# Fitting a minibinder to a YhcH/YjgK/YiaL family protein

An aspartate sits at the end of a loop, just before a strand, in a YhcH/YjgK/YiaL family protein from Phycisphaerales. Three residues of a 64-residue minibinder converged on it in the starting design, while their neighbors lay along the nearby strands. Every structure and binding effect described here was predicted by computation, and none was measured.

Target, possibly one domain of the full protein: MIVDVLNRADYLKNLGPNFQTALAFLNKPRLDELEDDRYDLHGDDVFAIVQTYMTKPVDQRKWEAHKKYLDIQYIISGHEHIGYTQLSMVKPLVPYDAKKEIAFFKGEPGLGSFIPMKAGMFMVLGPQDAHMPSVTLTVPEEVRKIVVKVAVEPTVYPK

Starting binder: SWKKFYRKNKDLFRRMYKIAEERGLEGVDDMGPLDMLLHFRNSKRLREKMSKKDREILEKYLNQ

Structure prediction before any mutation:
């Protein structure tokens, strides 16, 4: 898991060509003018999803993780907390759905670190990172986000 | 209010959820009707996937 601001993200290029593709997309001007949709950047290896939603309290959110893709979650506008913990700290709730590329998990009350995220910040989440996006600790607010999905090489995920 | 609009147009929203899922938006199962309105407000591309009738109903609401 990495948390940083986009203008200091150049080092992600060292993680490979797919991260270079992801950063090229995120460094485009006028990201706030993107429409909510999916954007195919490089075959099935790199794509972006632009989304808008209202944040919710922790008790209305679930822990989630992915298997085939890393997330680069970039905040266009608004504010949310993204909960983070190691996947080994959570227990299965909803099995991995290959079509939706997601599994859901449950954790003990108080589990995780809830990191405040605002415009210009990003978080990188690998398959071993459990995360809880779209959290508010106060009142619901509107957030616009880009999630860039970056394909991982085939690995065996331990249970 | 958006709640009244949702209640009067539940079939419209069901079709909007389907479009969002087919277009590859993430977390559609966890989205409420307000989230769906925000997506479609922010995307001509999503609105263009709607039938003409559905798009006219939605855009009339959004332009008020």
């Amino acid at each position: 898991m990495i948390v940083d601001v986009l203008n200091r993200a150049d080092y992600l290029k060292n993680l490979g060509p797919n991260f270079q593709t992801a950063l090229a997309f995120l460094n485009k001007p006028r990201l706030d003018e993107l429409e909510d949709d999916r954007y195919d950047l490089h075959g099935d290896d790199v794509f972006a999803i632009v989304q808008t939603y209202m944040t919710k309290p922790v008790d209305q959110r679930k822990w989630e993780a992915h298997k085939k893709y890393l997330d680069i979650q970039y905040i266009i506008s608004g504010h949310e907390h993204i909960g983070y913990t190691q996947l080994s700290m959570v227990k299965p709730l909803v099995p991995y759905d290959a079509k939706k590329e997601i599994a859901f998990f449950k954790g003990e009350p108080g589990l995780g670190s809830f990191i405040p995220m605002k415009a210009g910040m990003f978080m990188v989440l690998g398959p071993q990172d459990a995360h809880m996006p779209s959290v508010t600790l106060t009142v619901p607010e509107e957030v616009r986000k880009i999630v860039v999905k970056v394909a991982v090489e085939p690995t065996v995920y331990p249970k | 209010s958006w709640k009244k609009f949702y209640r009067k147009n539940k079939d419209l929203f069901r079709r909007m959820y389907k479009i969002a899922e087919e277009r590859g938006l993430e977390g559609v199962d966890d989205m409420g009707p307000l989230d769906m309105l925000l997506h479609f407000r922010n995307s001509k591309r999503l609105r263009e996937k709607m039938s003409k009738k559905d798009r006219e109903i939605l855009e009339k609401y959004l332009n008020q």

That aspartate was the target's D36, met by the binder's H39, N42 and S43. Each mutant was compared with its parent, the best design up to that point.

## Helix 4 and the turn before it

R45→V, in the binder's fourth helix, was inferior to the parent by the score. Arginine had lain against the target's E35, D37 and Y39, with a salt bridge to D37 and a hydrogen bond to Y39. Valine kept only the backbone hydrogen bond to E35, probably lacking both the reach and the charge for this acidic patch.

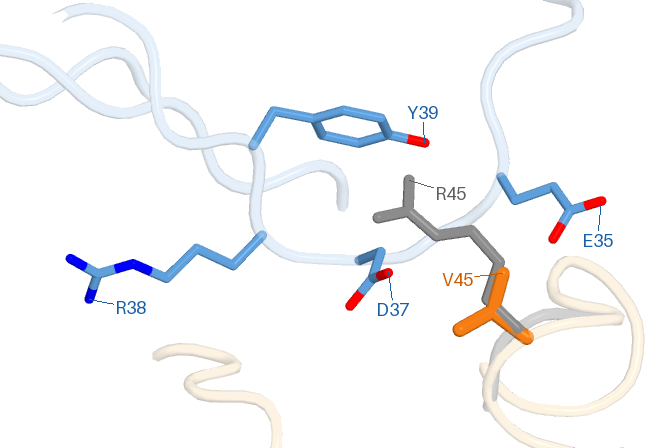
R45→V beside the target's E35, D37, R38 and Y39, with the old side chain in gray, the new one in orange and target residues in blue. In every panel, a dashed line is a polar contact in that particular model; the text goes by what most predictions agree on, which may be fewer bonds.

Next door, L46→Y also scored as inferior. Leucine had only grazed the target's D36, whereas tyrosine rested on D37. Among other shifts, the binder's L25 lost its packing on D37 and R45 lost its packing on the target's Y39, so the ring may have crowded out existing contacts.

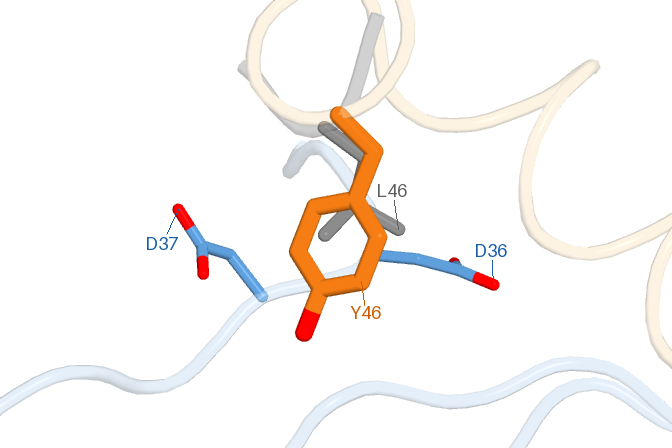
L46→Y with the target's D36 and D37.

S43→H, in the turn between helices 3 and 4, was far inferior. Serine had nestled against the target's D36 and hydrogen-bonded to its backbone. With histidine, the binder could not be placed reliably, which suggested too little room for a ring.

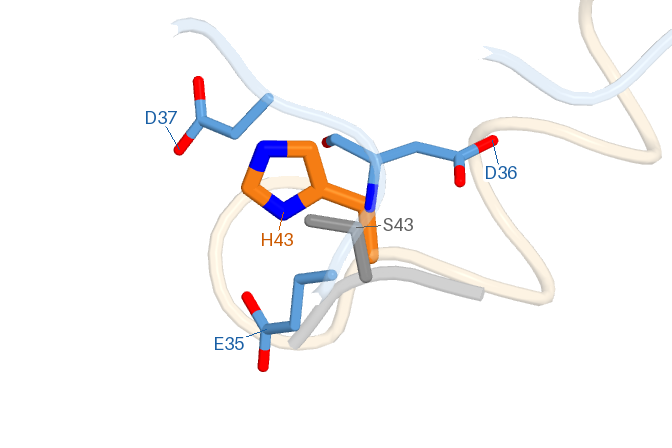
S43→H near the target's E35, D36 and D37.

## Helix 3 and the target's strand

The score judged M36→I, in helix 3, superior. Neither side chain touched the target consistently, and two contacts disappeared nearby: binder L38 on target Y53, and the hydrogen bond from binder H39 to target D36. The contacts did not explain the gain. This mutant became the parent.

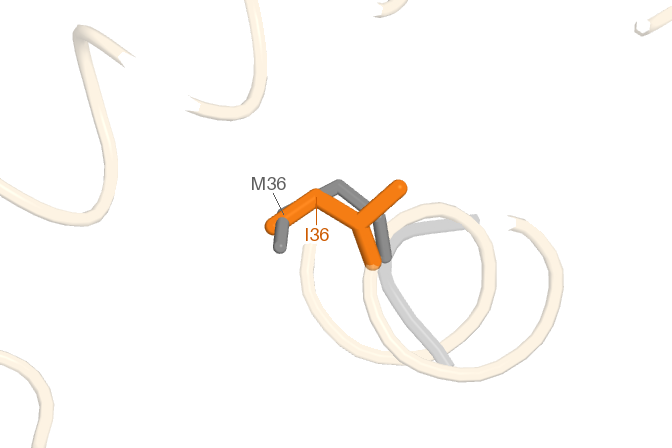
M36→I, with no target residue close enough to be drawn.

D35→W, in the same helix, came out inferior. Aspartate had packed on the target's Y53, hydrogen-bonded to the M54 backbone and formed a salt bridge with K56. Tryptophan kept the hydrogen bond and covered all three residues, but could not pair with the lysine's charge. The binder's D30 also let go of the target's K56 and K62. Extra surface apparently did not repay the lost polar contacts.

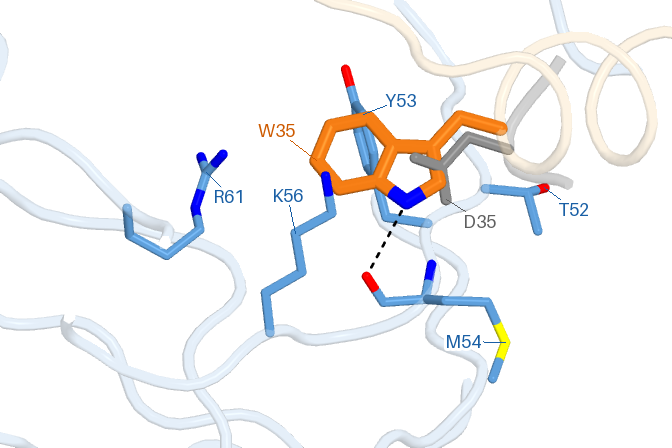
D35→W with the target's T52, Y53, M54, K56 and R61.

D35→Y was likewise inferior by the score. Tyrosine stayed on the target's Y53 and found a hydrogen bond to Q51, but gave up the links to M54 and K56. The binder's L38 also slipped off the target's M54 and E142. Both aromatic replacements had removed the salt bridge, a plausible shared cost.

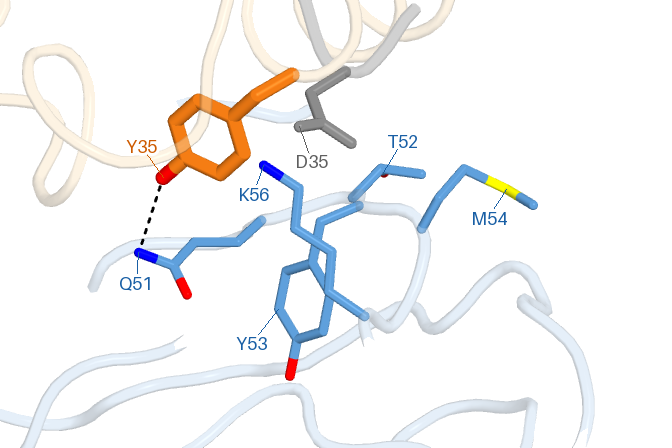
D35→Y with the target's Q51, T52, Y53, M54 and K56.

## The loop facing the target's K149

E26→Q, in the loop after helix 2, gave an inferior mutant. Glutamate had formed a salt bridge with the target's K149 and backbone hydrogen bonds to Q51 and Y53, though it lay near the acidic E64 and D71. Glutamine merely packed on the target's I49. Relief from like charges seemed to be worth less than the bonds lost.

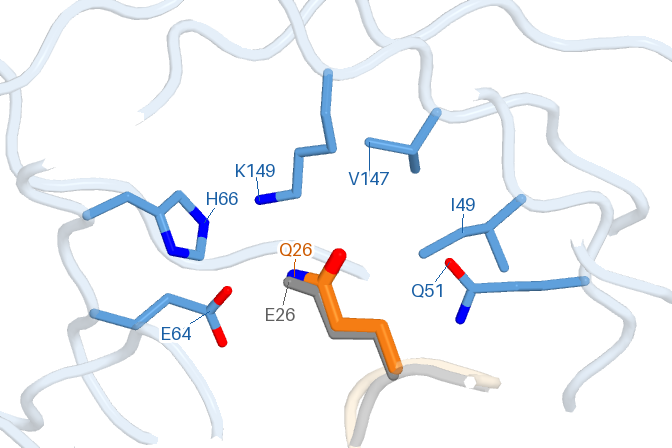
E26→Q among the target's I49, Q51, E64, H66, V147 and K149.

Reversing the charge with E26→K was far inferior. Lysine packed on the target's I49 and retained the backbone bond to Q51, but put a positive charge beside K149. The order of negative, then neutral, then positive suggested that K149 set the preference here.

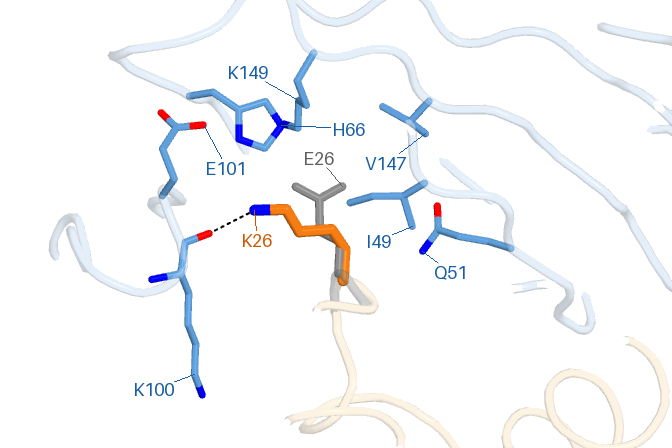
E26→K among the target's I49, Q51, H66, K100, E101, V147 and K149.

## The acidic patch under helix 4

R45→L fell far below the parent by the score. Leucine preserved the backbone bond to the target's E35 and the packing on E35 and D37, but lost the D37 salt bridge and the contact with Y39. As with valine, a hydrocarbon appeared to be a poor partner for these carboxylates.

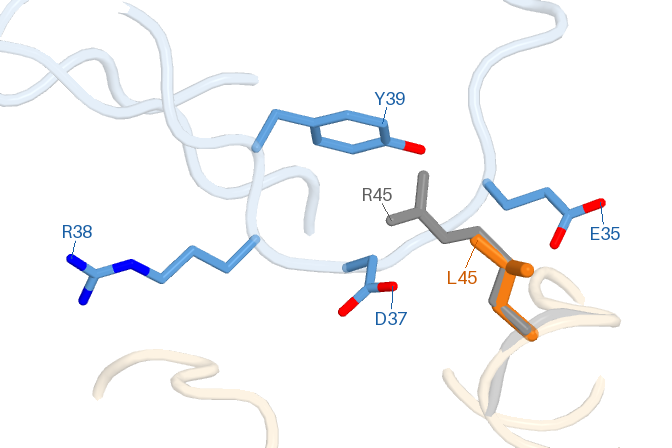
R45→L beside the target's E35, D37, R38 and Y39.

## The middle of helix 3

L38→I proved far inferior. Leucine had fitted against the target's T52, M54 and E142, and isoleucine reached only the first two. Binder D35 also left target Y53, and binder N42 lost its backbone bond with target D36. Moving the branch closer to the backbone may have changed how the helix sat.

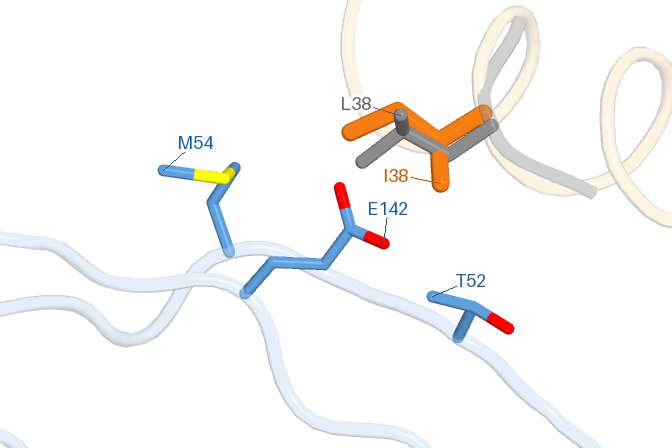
L38→I against the target's T52, M54 and E142.

The score rated L38→Y far inferior too. Tyrosine touched the same three target residues as leucine, so the contacts alone did not account for the drop. A flat, bulky ring may have fitted the space less well.

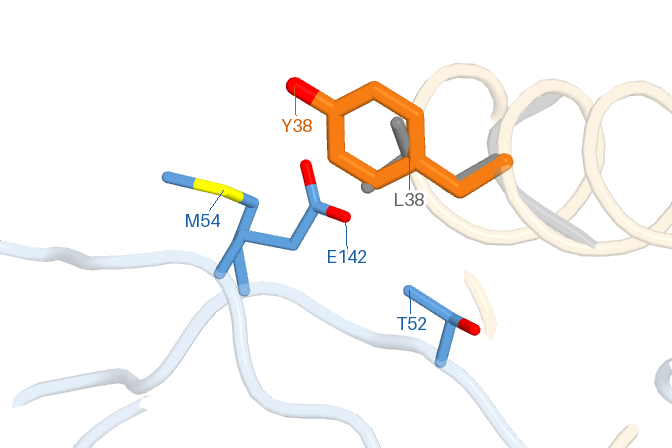
L38→Y against the target's T52, M54 and E142.

H39→T was superior to the parent and was carried forward. Histidine had packed on the target's D36, Q51, T52 and Y53. Threonine kept just the D36 packing and the hydrogen bond to the T52 backbone. A smaller side chain may have supplied that bond with less crowding.

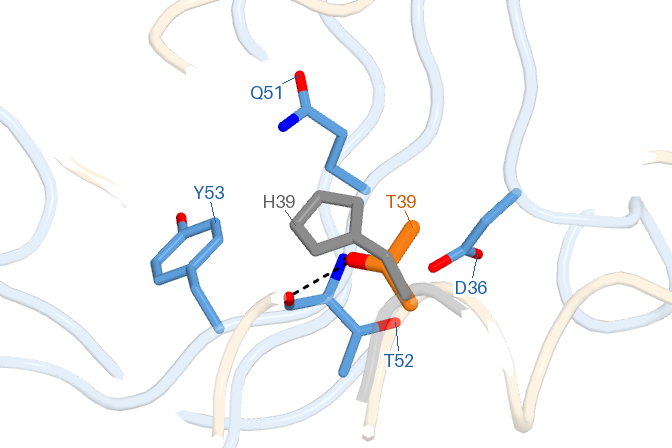
H39→T with the target's D36, Q51, T52 and Y53.

## The turn beside the target's D36

With S43→D, the mutant was far inferior. Serine's packing and hydrogen bond at the target's D36 gave way to a complex with no dependable arrangement. A carboxylate would probably be unwelcome so close to the target's E35 and D36.

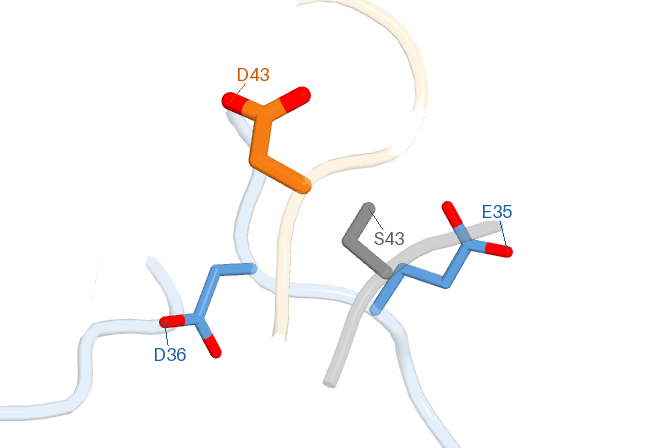
S43→D near the target's E35 and D36.

S43→G scored as superior and joined the parent. Glycine gave up serine's hydrogen bond and only brushed the target's E35 and D36. However, the binder's R45 gained a salt bridge with E35 and a hydrogen bond to the target's Y39, and its L38 returned to the target's Y53. Given the histidine and aspartate results, the turn seemed to favor minimal bulk, or perhaps glycine's backbone freedom.

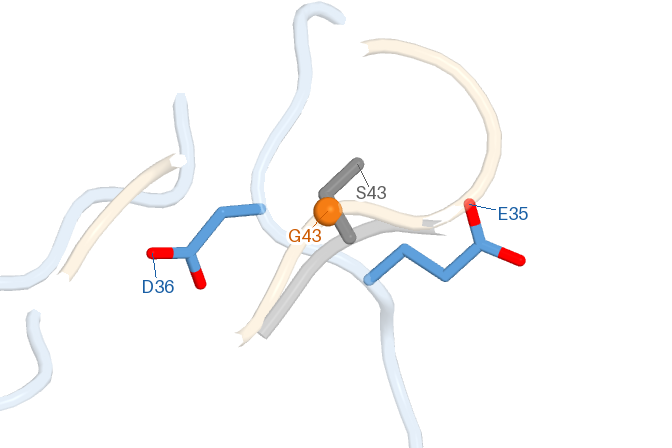
S43→G near the target's E35 and D36.

## Along the target's T52 to K56

G32→P, in the loop before helix 3, was about level with the parent by the score. Proline packed on the target's K56, which glycine had scarcely reached. The added contact brought no clear benefit, and glycine stayed.

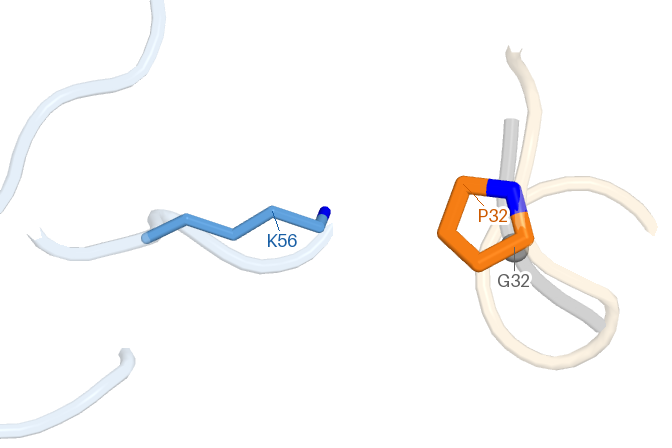
G32→P beside the target's K56.

D35→P was inferior by the score. Proline still packed on the target's Y53, but lost the M54 hydrogen bond and the K56 salt bridge. It was the third uncharged replacement here to fall short, consistent with a role for that charge pair.

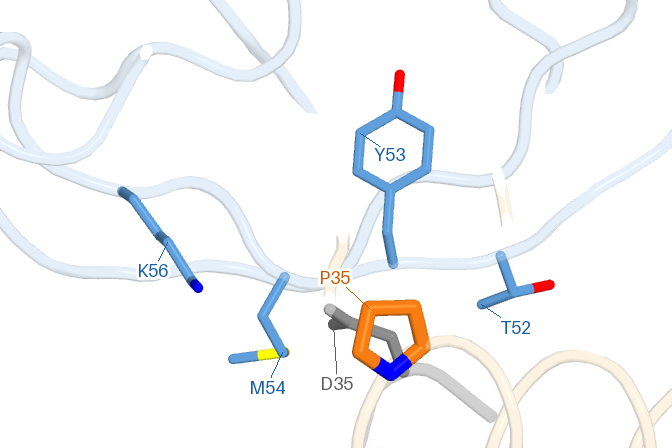
D35→P with the target's T52, Y53, M54 and K56.

L38→P also yielded an inferior mutant. Of leucine's target partners, T52, Y53, M54 and E142, proline held only T52. Binder T39 also left target D36, and binder N42 left target R144. Proline probably filled the space poorly and may have disturbed the helix.

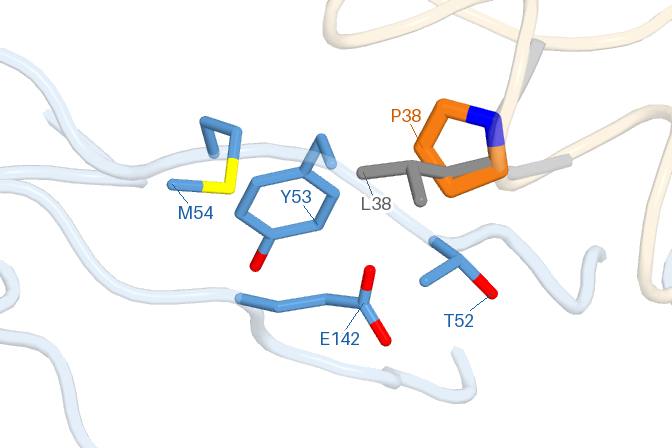
L38→P with the target's T52, Y53, M54 and E142.

## The assembled interface

The best design combined M36→I, H39→T and S43→G. It was far superior to the start by the score, and its interface was predicted with confidence.

Final binder: SWKKFYRKNKDLFRRMYKIAEERGLEGVDDMGPLDILLTFRNGKRLREKMSKKDREILEKYLNQ

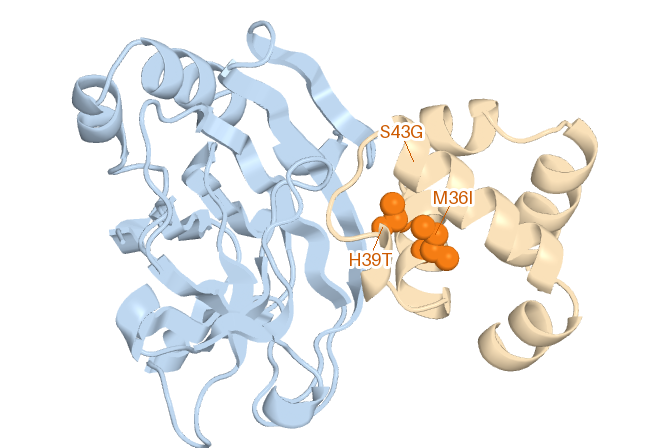
The whole final complex, with the target in pale blue, the binder in pale orange and side chains that differ from the start as orange spheres.

## What this target wants

The predictions favored three charged anchors on the binder: E26 facing the target's K149, D35 facing K56, and R45 spanning E35, D37 and Y39. Binder position 38 did best with leucine, set against the target's T52, Y53, M54 and E142. The binder's R23, D29 and R41 formed further salt bridges, and N42 hydrogen-bonded to the target's D36 and T52, though none of these four was varied.

Near the target's D36, the predictions favored small binder residues: threonine at 39, still bonded to the T52 backbone, and glycine at 43. Isoleucine was preferred to methionine at 36 without steady target contact, and position 32 tolerated glycine or proline.

The predictions argued against neutralizing the anchors, reversing the charge at binder position 26, placing histidine or aspartate at 43, or putting tyrosine at 46. Isoleucine, tyrosine and proline were all disfavored at 38. At this site, matched charges and a close fit appeared to matter more to predicted binding than extra bulk.